# Reading a minibinder's interface with a PadR family regulator

The surface our binder covers is a stretch of helix, flanked by loops and strands, on an archaeal PadR family transcriptional regulator. The binder is a helical miniprotein of 83 residues.

Here is the target, which may be a single domain of the protein: MASGKPMNRLRRKTTTECLWPYILSLMKEEPIYAYEIRDMVEKRFGFKVGQVTAYMVLYKLEKEGYVETEWRQVNNRQRKYYKITPPGNRAFKDAKEYLKEASESL

And here is the starting binder: DDDFFNDEEEKALNKILKEGKKIRKHFKNEAELFAHIRALVSSIFRQESDADDDDEEDEDLAEMLFDILYDDDDAAEEEEKEQ

A model of the two together, with the target as the first chain:
């Protein structure tokens, strides 16, 4: 059944294809371990994310300067944690305001 | 889109990751595995990208893919310890 195409596209464009604000929101309290992002997103926001998608968005956020890495030793293995930067926090707040304004103008 | 999501780039990276998962047990030297992944990135992205002389970007993408493989191995090891 092909019903719901416009709504399905809207969901995709505002979730998986616009993942970066959701990932930044997960970092508000503490740095996060990239491997856990998919589970955290599904639990908090209710949508599924591919493994490559999550890491790719993190990579691009780091290149933009919105996040930075923090290495931790866990069980004799290095783990790369990501923490939000001041520019990242500012971008996150701007994204929230933009989405709020867009929704209210409808 | 062109900032934080690229459908063709994601598809290419998924293809390389799938290959990496198949072959990773054949490499005991992480440097050799990384070099192989980097070669795959260069091969595919050089043919599918407009900017085919940016070796730093290829290295960053390979590092990302290697991080995924490393983290998968870490998670699998933890599951074995819990049994």
């Amino acid at each position: 059944m092909a019903s719901g195409k416009p709504m399905n596209r809207l969901r995709r464009k505002t979730t998986t294809e616009c993942l970066w604000p959701y990932i930044l929101s997960l970092m508000k309290e503490e740095p996060i371990y990239a491997y856990e992002i998919r589970d955290m997103v599904e639990k908090r926001f209710g949508f599924k994310v591919g493994q490559v998608t999550a890491y790719m968005v993190l990579y691009k956020l780091e290149k933009e300067g919105y996040v930075e890495t923090e290495w931790r030793q866990v069980n004799n293995r290095q783990r790369k944690y990501y923490k939000i930067t001041p520019p990242g926090n500012r971008a996150f707040k701007d994204a929230k305001e933009y989405l709020k304004e867009a929704s209210e103008s409808l | 889109d062109d900032d934080f999501f690229n459908d063709e780039e994601e598809k290419a990276l998924n293809k390389i990751l799938k290959e990496g998962k198949k072959i990773r047990k054949h490499f005991k030297n992480e440097a050799e595995l990384f070099a192989h992944i980097r070669a795959l990135v260069s091969s595919i992205f050089r043919q599918e990208s407009d900017a085919d002389d940016d070796d730093e970007e290829d290295e960053d993408l390979a590092e990302m893919l290697f991080d995924i493989l490393y983290d998968d191995d870490d998670a699998a090891e933890e599951e074995e310890k819990e049994q």

In the middle of the site, a target helix presents V52, Y55, M56 and Y59 to the binder's first and third helices. On one side, the binder's N-terminal loop lies against the target's W20, K60, L61 and E64. On the other, its acidic C-terminal end meets the target's Y33, Y35, R77 and R79.

Every structure and every change in binding here comes from computer prediction, with nothing measured in the lab. Each trial adds mutations to the best design so far, which I call the baseline.

## Trial 1: A39K/D72N/D74I

Binding to the target under A39K/D72N/D74I is predicted to be severely impaired. Binder D72 gives up its hydrogen bond to target Q51 on becoming asparagine. Binder D74 leaves target R77 and its salt bridge with R79, and the isoleucine lands on target Y55 as the whole pose shifts. Position 39, in the second helix, makes no steady contact either way. We can't single out a culprit, and the starting design remains the baseline.

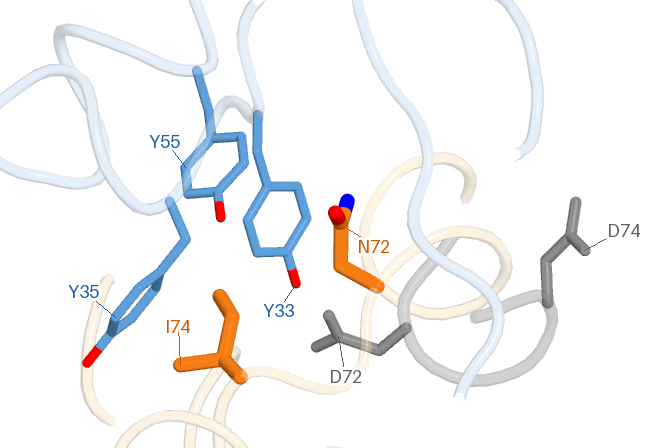
D74I and D72N, with the old binder overlaid on the new pose, show old side chains in gray, new ones in orange, and target Y33, Y35 and Y55 in blue. Only one of the repeated predictions is pictured each time, with dashes for its possible hydrogen bonds; the discussion ignores those that don't recur across predictions.

## Trial 2: F5N/Y70N

After F5N/Y70N, the binder is predicted to bind more loosely. Binder F5 packs against target E17, while Y70 lies against target R77 and hydrogen-bonds to the backbone of Q78. Neither asparagine holds a steady contact, and binder D74 loses its salt bridge too. Lost packing at both ends is a plausible cause, and we drop the pair.

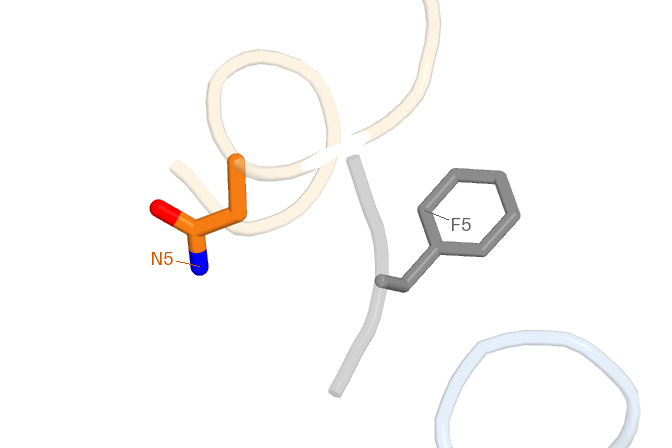
F5N is shown with the old binder overlaid on the new pose and no target residue near enough to draw.

## Trial 3: L13R/M64Q/Y70R

Predicted binding after L13R/M64Q/Y70R deteriorates sharply. In the baseline, binder L13 rests on target V52, M64 on target Y55 and M56, and Y70 on target R77. The variant has no reliable placement, so I can't describe new contacts. I suspect that polar groups suit the greasy center poorly, and that an arginine is unwelcome beside target R77. None of these is kept.

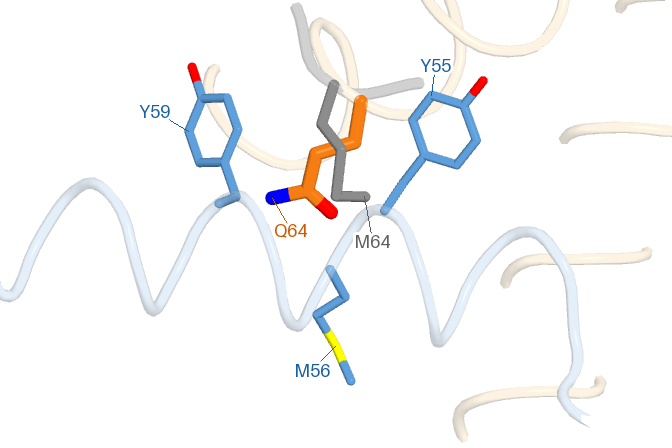
M64Q is shown with target Y55, M56 and Y59.

## Trial 4: K21M

If I had to sum up the prediction for K21M, it'd be much worse. Binder K21, in the first helix, hydrogen-bonds to target Q51, which methionine cannot do in the same way. The complex can no longer be modelled with confidence. One hydrogen bond hardly explains so large an effect, but this mutation stands alone, and we keep the lysine.

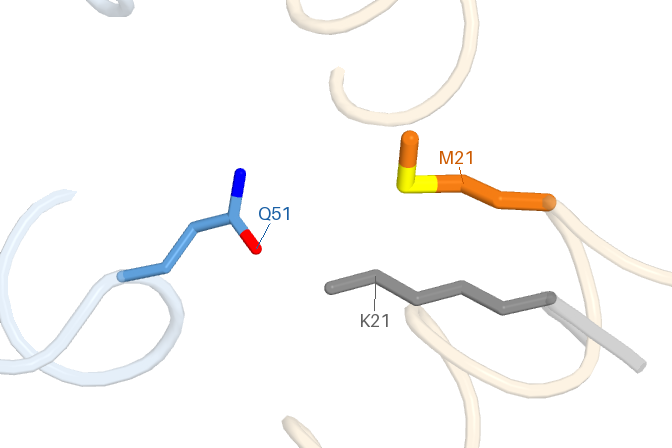
K21M is shown near target Q51, with the variant overlaid on the earlier pose.

## Trial 5: F4Q/D67Q/A76E

For F4Q/D67Q/A76E, the computed result is a gain in binding over the baseline. Binder F4 leaves the target's W20, K60, L61 and E64. Its replacement, glutamine, hydrogen-bonds to the backbone of target T16, C18 and L19, while binder D3 moves against W20. An amide both donates and accepts hydrogen bonds, which suits exposed backbone.

Meanwhile, binder position 67 trades its salt bridge with target K80 for glancing contacts, and position 76 stays clear of the target. Q4 is the tempting explanation, though it isn't tested alone. All three mutations enter the baseline.

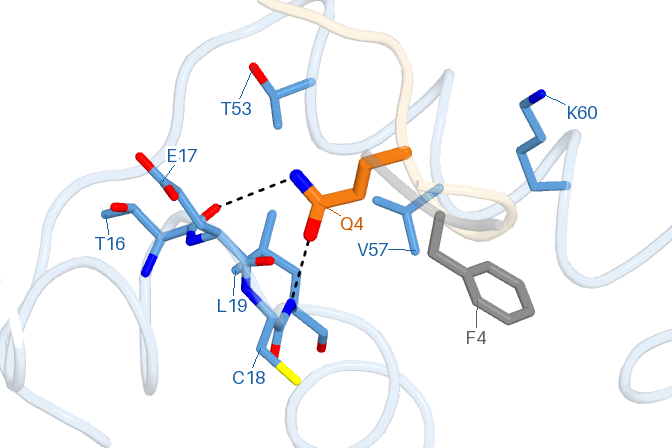
F4Q is shown with target residues including T16, E17, C18 and L19.

## Trial 6: D2E/E10D/D60R

Against the target, D2E/E10D/D60R is predicted to perform worse than the baseline. Binder E10 hydrogen-bonds to target T53 and packs on M56, whereas the shorter aspartate only grazes V52 and T53. Binder R60 still lies on target Y59, but brings a positive charge close to target K63. Position 2 loses only a faint touch on target K60. Shorter reach and charge repulsion could both contribute, and the baseline stands.

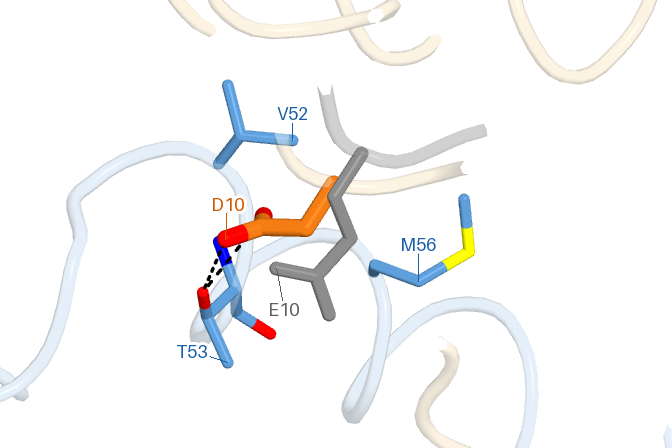
E10D is shown with target V52, T53 and M56.

## Trial 7: Q4K/E57D

Binding under Q4K/E57D is expected to be impaired. With lysine at binder position 4, the hydrogen bonds to the backbone of target T16, C18 and L19 vanish, leaving a backbone hydrogen bond with target K60. Binder position 57 only brushes the target with either acid. That points toward the lost amide as the cause, and we keep neither mutation.

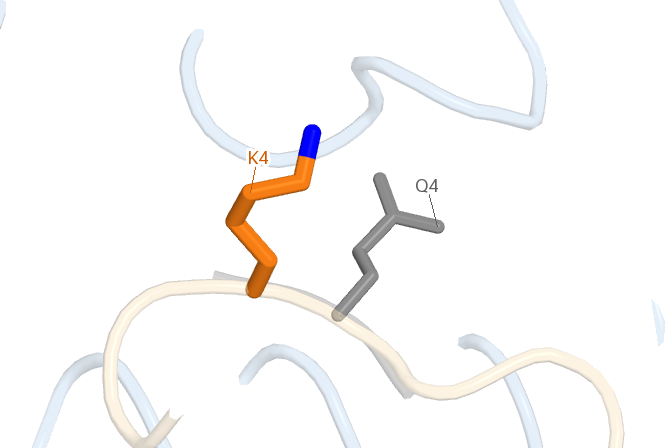
Q4K is shown with the old binder overlaid on the new pose and no target residue within drawing range.

## Trial 8: E10D/I68M/E77G

After E10D/I68M/E77G, the binder is expected to hold the target less tightly. Binder D10 again misses the hydrogen bond to target T53. Methionine at 68 covers the same target residues as isoleucine, namely Q51, V52 and Y55. Glycine at 77 removes a salt bridge to target R77 and may also loosen the helix. E10D has now appeared in two losses, though never alone, and we carry nothing forward.

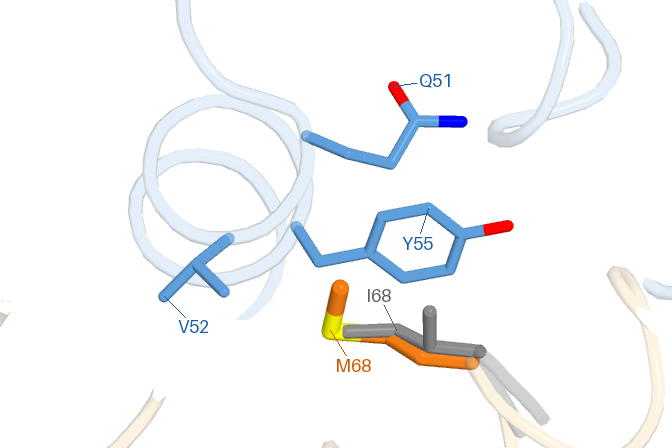
I68M is shown with target Q51, V52 and Y55.

## Trial 9: E63K/M64I

Modelled binding after E63K/M64I remains comparable. Binder position 63 has no steady target contact with either charge. Isoleucine at 64 keeps methionine's contacts with target Y55 and M56 and adds Y59, but binder Q4 loses some backbone hydrogen bonds. These changes may offset each other, and the baseline is unchanged.

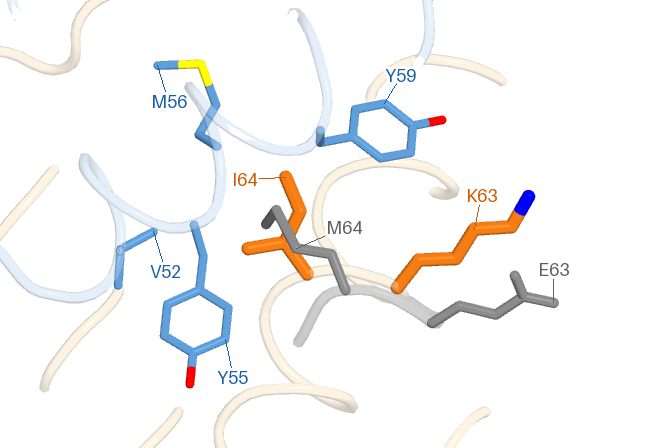
M64I and E63K are shown with target V52, Y55, M56 and Y59.

## Trial 10: F5L/E10L

In a word, the prediction for F5L/E10L is neutral. Binder F5 by now spans target M56, Y59 and K60, while leucine reaches only M56. At binder position 10, leucine gives up the hydrogen bond to target T53 and settles on V52. Perhaps nonpolar packing compensates for that bond in a way aspartate cannot. We stay with the baseline.

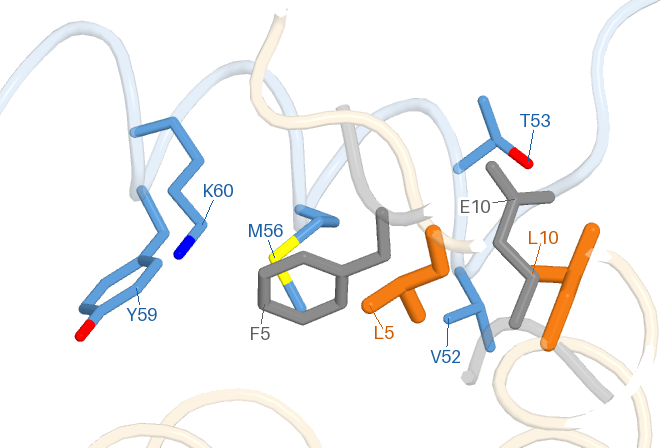
F5L and E10L are shown with target V52, T53, M56, Y59 and K60.

## Trial 11: F5P/V41I

When we examine F5P/V41I, the predicted result is a gain over the baseline. Proline at binder position 5 lies against target T53 and M56, letting go of Y59 and K60, and binder L61 picks up target M56. Position 41, in the second helix, stays off the interface. The contacts alone don't explain the gain; proline may stiffen the loop, or isoleucine may help the fold. Both join the baseline.

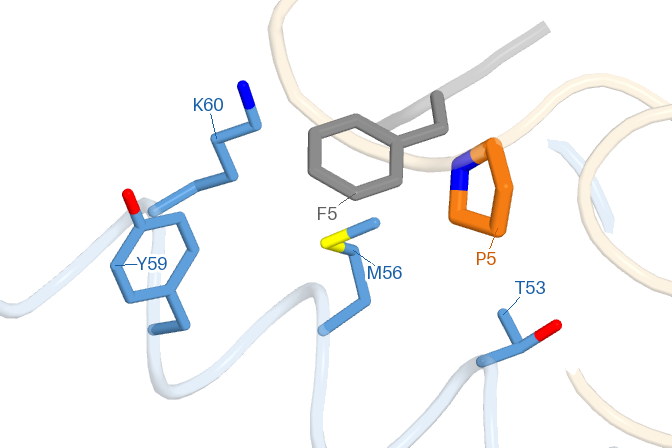
F5P is shown with target T53, M56, Y59 and K60.

## Trial 12: D3L

The D3L variant is predicted to outperform the baseline. Aspartate at binder position 3 only skims target W20, V57 and K60. Leucine nestles among target W20, K60, L61, E64 and Y66, much the same patch that F4 occupies in the starting design. Farther away, binder Q67 gains contacts with target Y55 and Y82.

This is a single mutation, so it gets the credit. Aromatic rings, a leucine and the carbon stems of charged side chains presumably make a better home for leucine than for a carboxylate. We keep it.

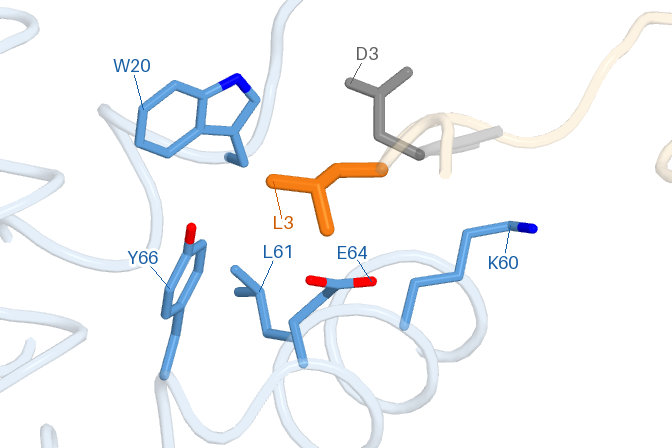
D3L is shown with target W20, K60, L61, E64 and Y66.

## Trial 13: M64I

Binding under M64I is predicted to be preserved. Binder position 64 holds on to target Y55 and exchanges M56 for Y59. Either hydrophobic side chain seems to serve, so methionine stays.

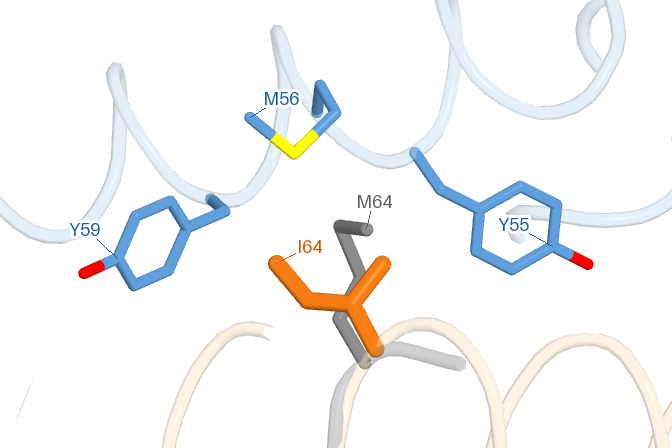
M64I is shown with target Y55, M56 and Y59.

## Trial 14: D2N/I68A/D74I

After D2N/I68A/D74I, the modelled binding is looser. Alanine at binder position 68 retains target Y55 but no longer reaches Q51 or V52. Isoleucine at 74 loses the salt bridge to target R79 and packs along R77 and R79, while binder E78 pairs with R79. Position 2 still just brushes target K60. The thinner packing at 68 is my suspect, and the baseline holds.

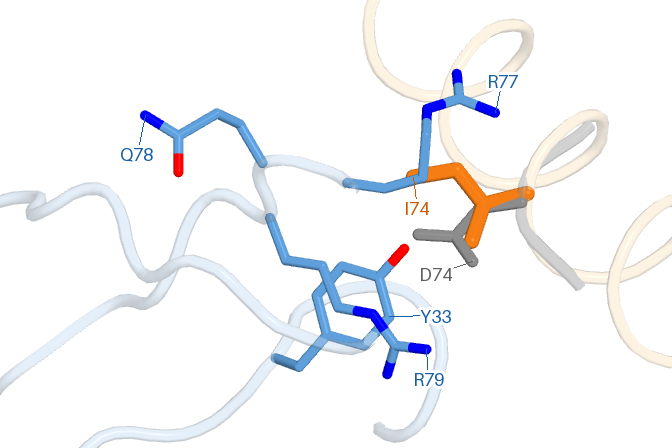
D74I is shown with target Y33, R77, Q78 and R79.

## Trial 15: M64I/A75E

Computed binding after M64I/A75E deteriorates. Binder I64 packs on target Y55, M56 and Y59. Glutamate at 75 keeps alanine's contact with target Y35 and even adds a salt bridge to R79. However, binder Y70 and E78 lose their hydrogen bonds to target Q78 and N75, respectively. Since M64I alone is neutral on this baseline, A75E is the likely cause, perhaps by disturbing its neighbors. Neither is kept.

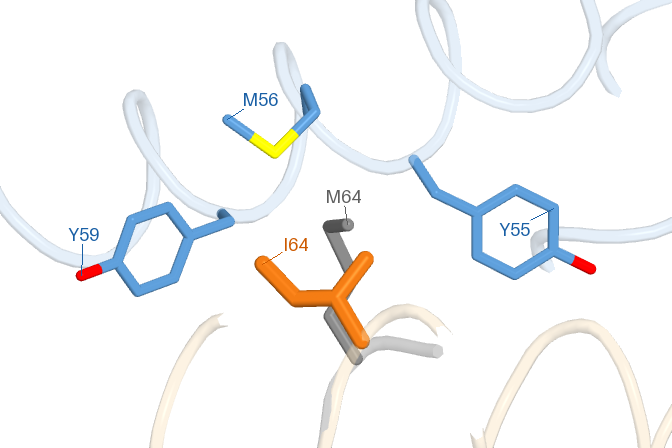
M64I is shown with target Y55, M56 and Y59.

## Trial 16: D2N/E10V/D74I

My one-word summary of the prediction for D2N/E10V/D74I is better. Binder V10 exchanges glutamate's hydrogen bond to target T53 for packing on V52. Binder N2 stays at the fringe, and I74 again lies along target R77 and R79 while binder E78 supplies the salt bridge.

Trial 14 shares D2N and D74I, so the difference lies in keeping I68, adding V10, or both. Each puts a branched hydrophobic side chain against target V52. All three mutations are kept.

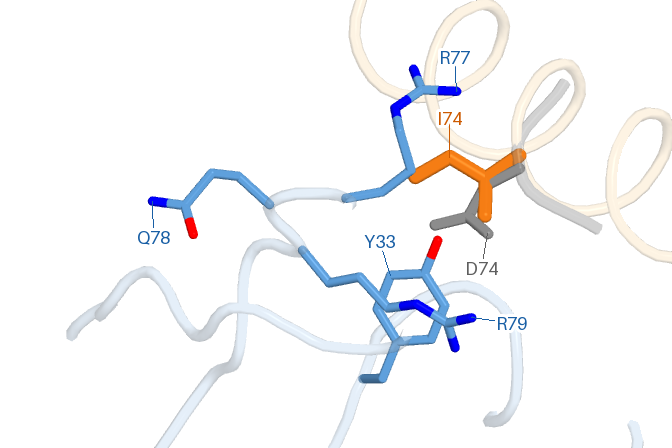
D74I is shown with target Y33, R77, Q78 and R79.

## What this target wants

That last variant is the best overall, with a confidently modelled interface and predicted binding far better than the start. It carries D2N/D3L/F4Q/F5P/E10V/V41I/D67Q/D74I/A76E.

Here is its sequence: DNLQPNDEEVKALNKILKEGKKIRKHFKNEAELFAHIRALISSIFRQESDADDDDEEDEDLAEMLFQILYDDDIAEEEEEKEQ

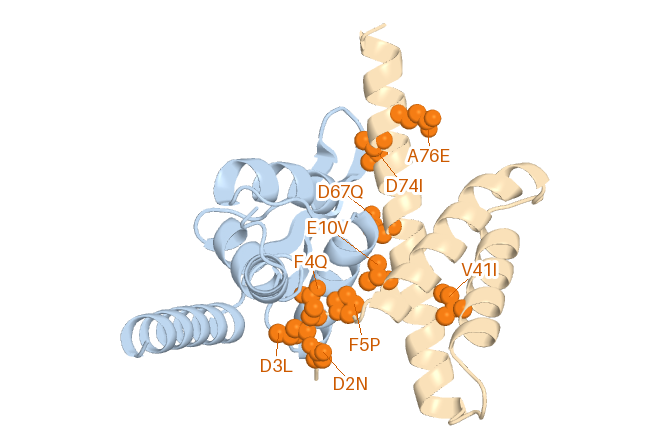
The final complex shows the target in pale blue, the binder in pale orange, and side chains that differ from the start as orange spheres.

In the binder's N-terminal loop, the predictions favor leucine at 3 for the patch around target W20, the clearest single gain. They also favor designs with glutamine at 4, bonding to the target's backbone, and proline at 5.

In the center, they favor hydrophobic cover for target V52, Y55 and M56, supplied by binder V10, L13, I68 and either methionine or isoleucine at 64. Lysine is preferred over methionine at 21, although it makes no steady contact in the final model.

Toward the C terminus, the favored designs keep binder Y70 against target Q78, D71 bonded to target Y33 and Y55, and D72 bonded to target Q51. Binder E77 and E78 pair with target R77 and R79, and isoleucine can fit at 74.

The predictions lean against glutamate at binder position 75 and, with less certainty because other mutations came along, against lysine at 4, aspartate at 10, alanine at 68, polar replacements at 13 and 64, and a positive charge facing target K63.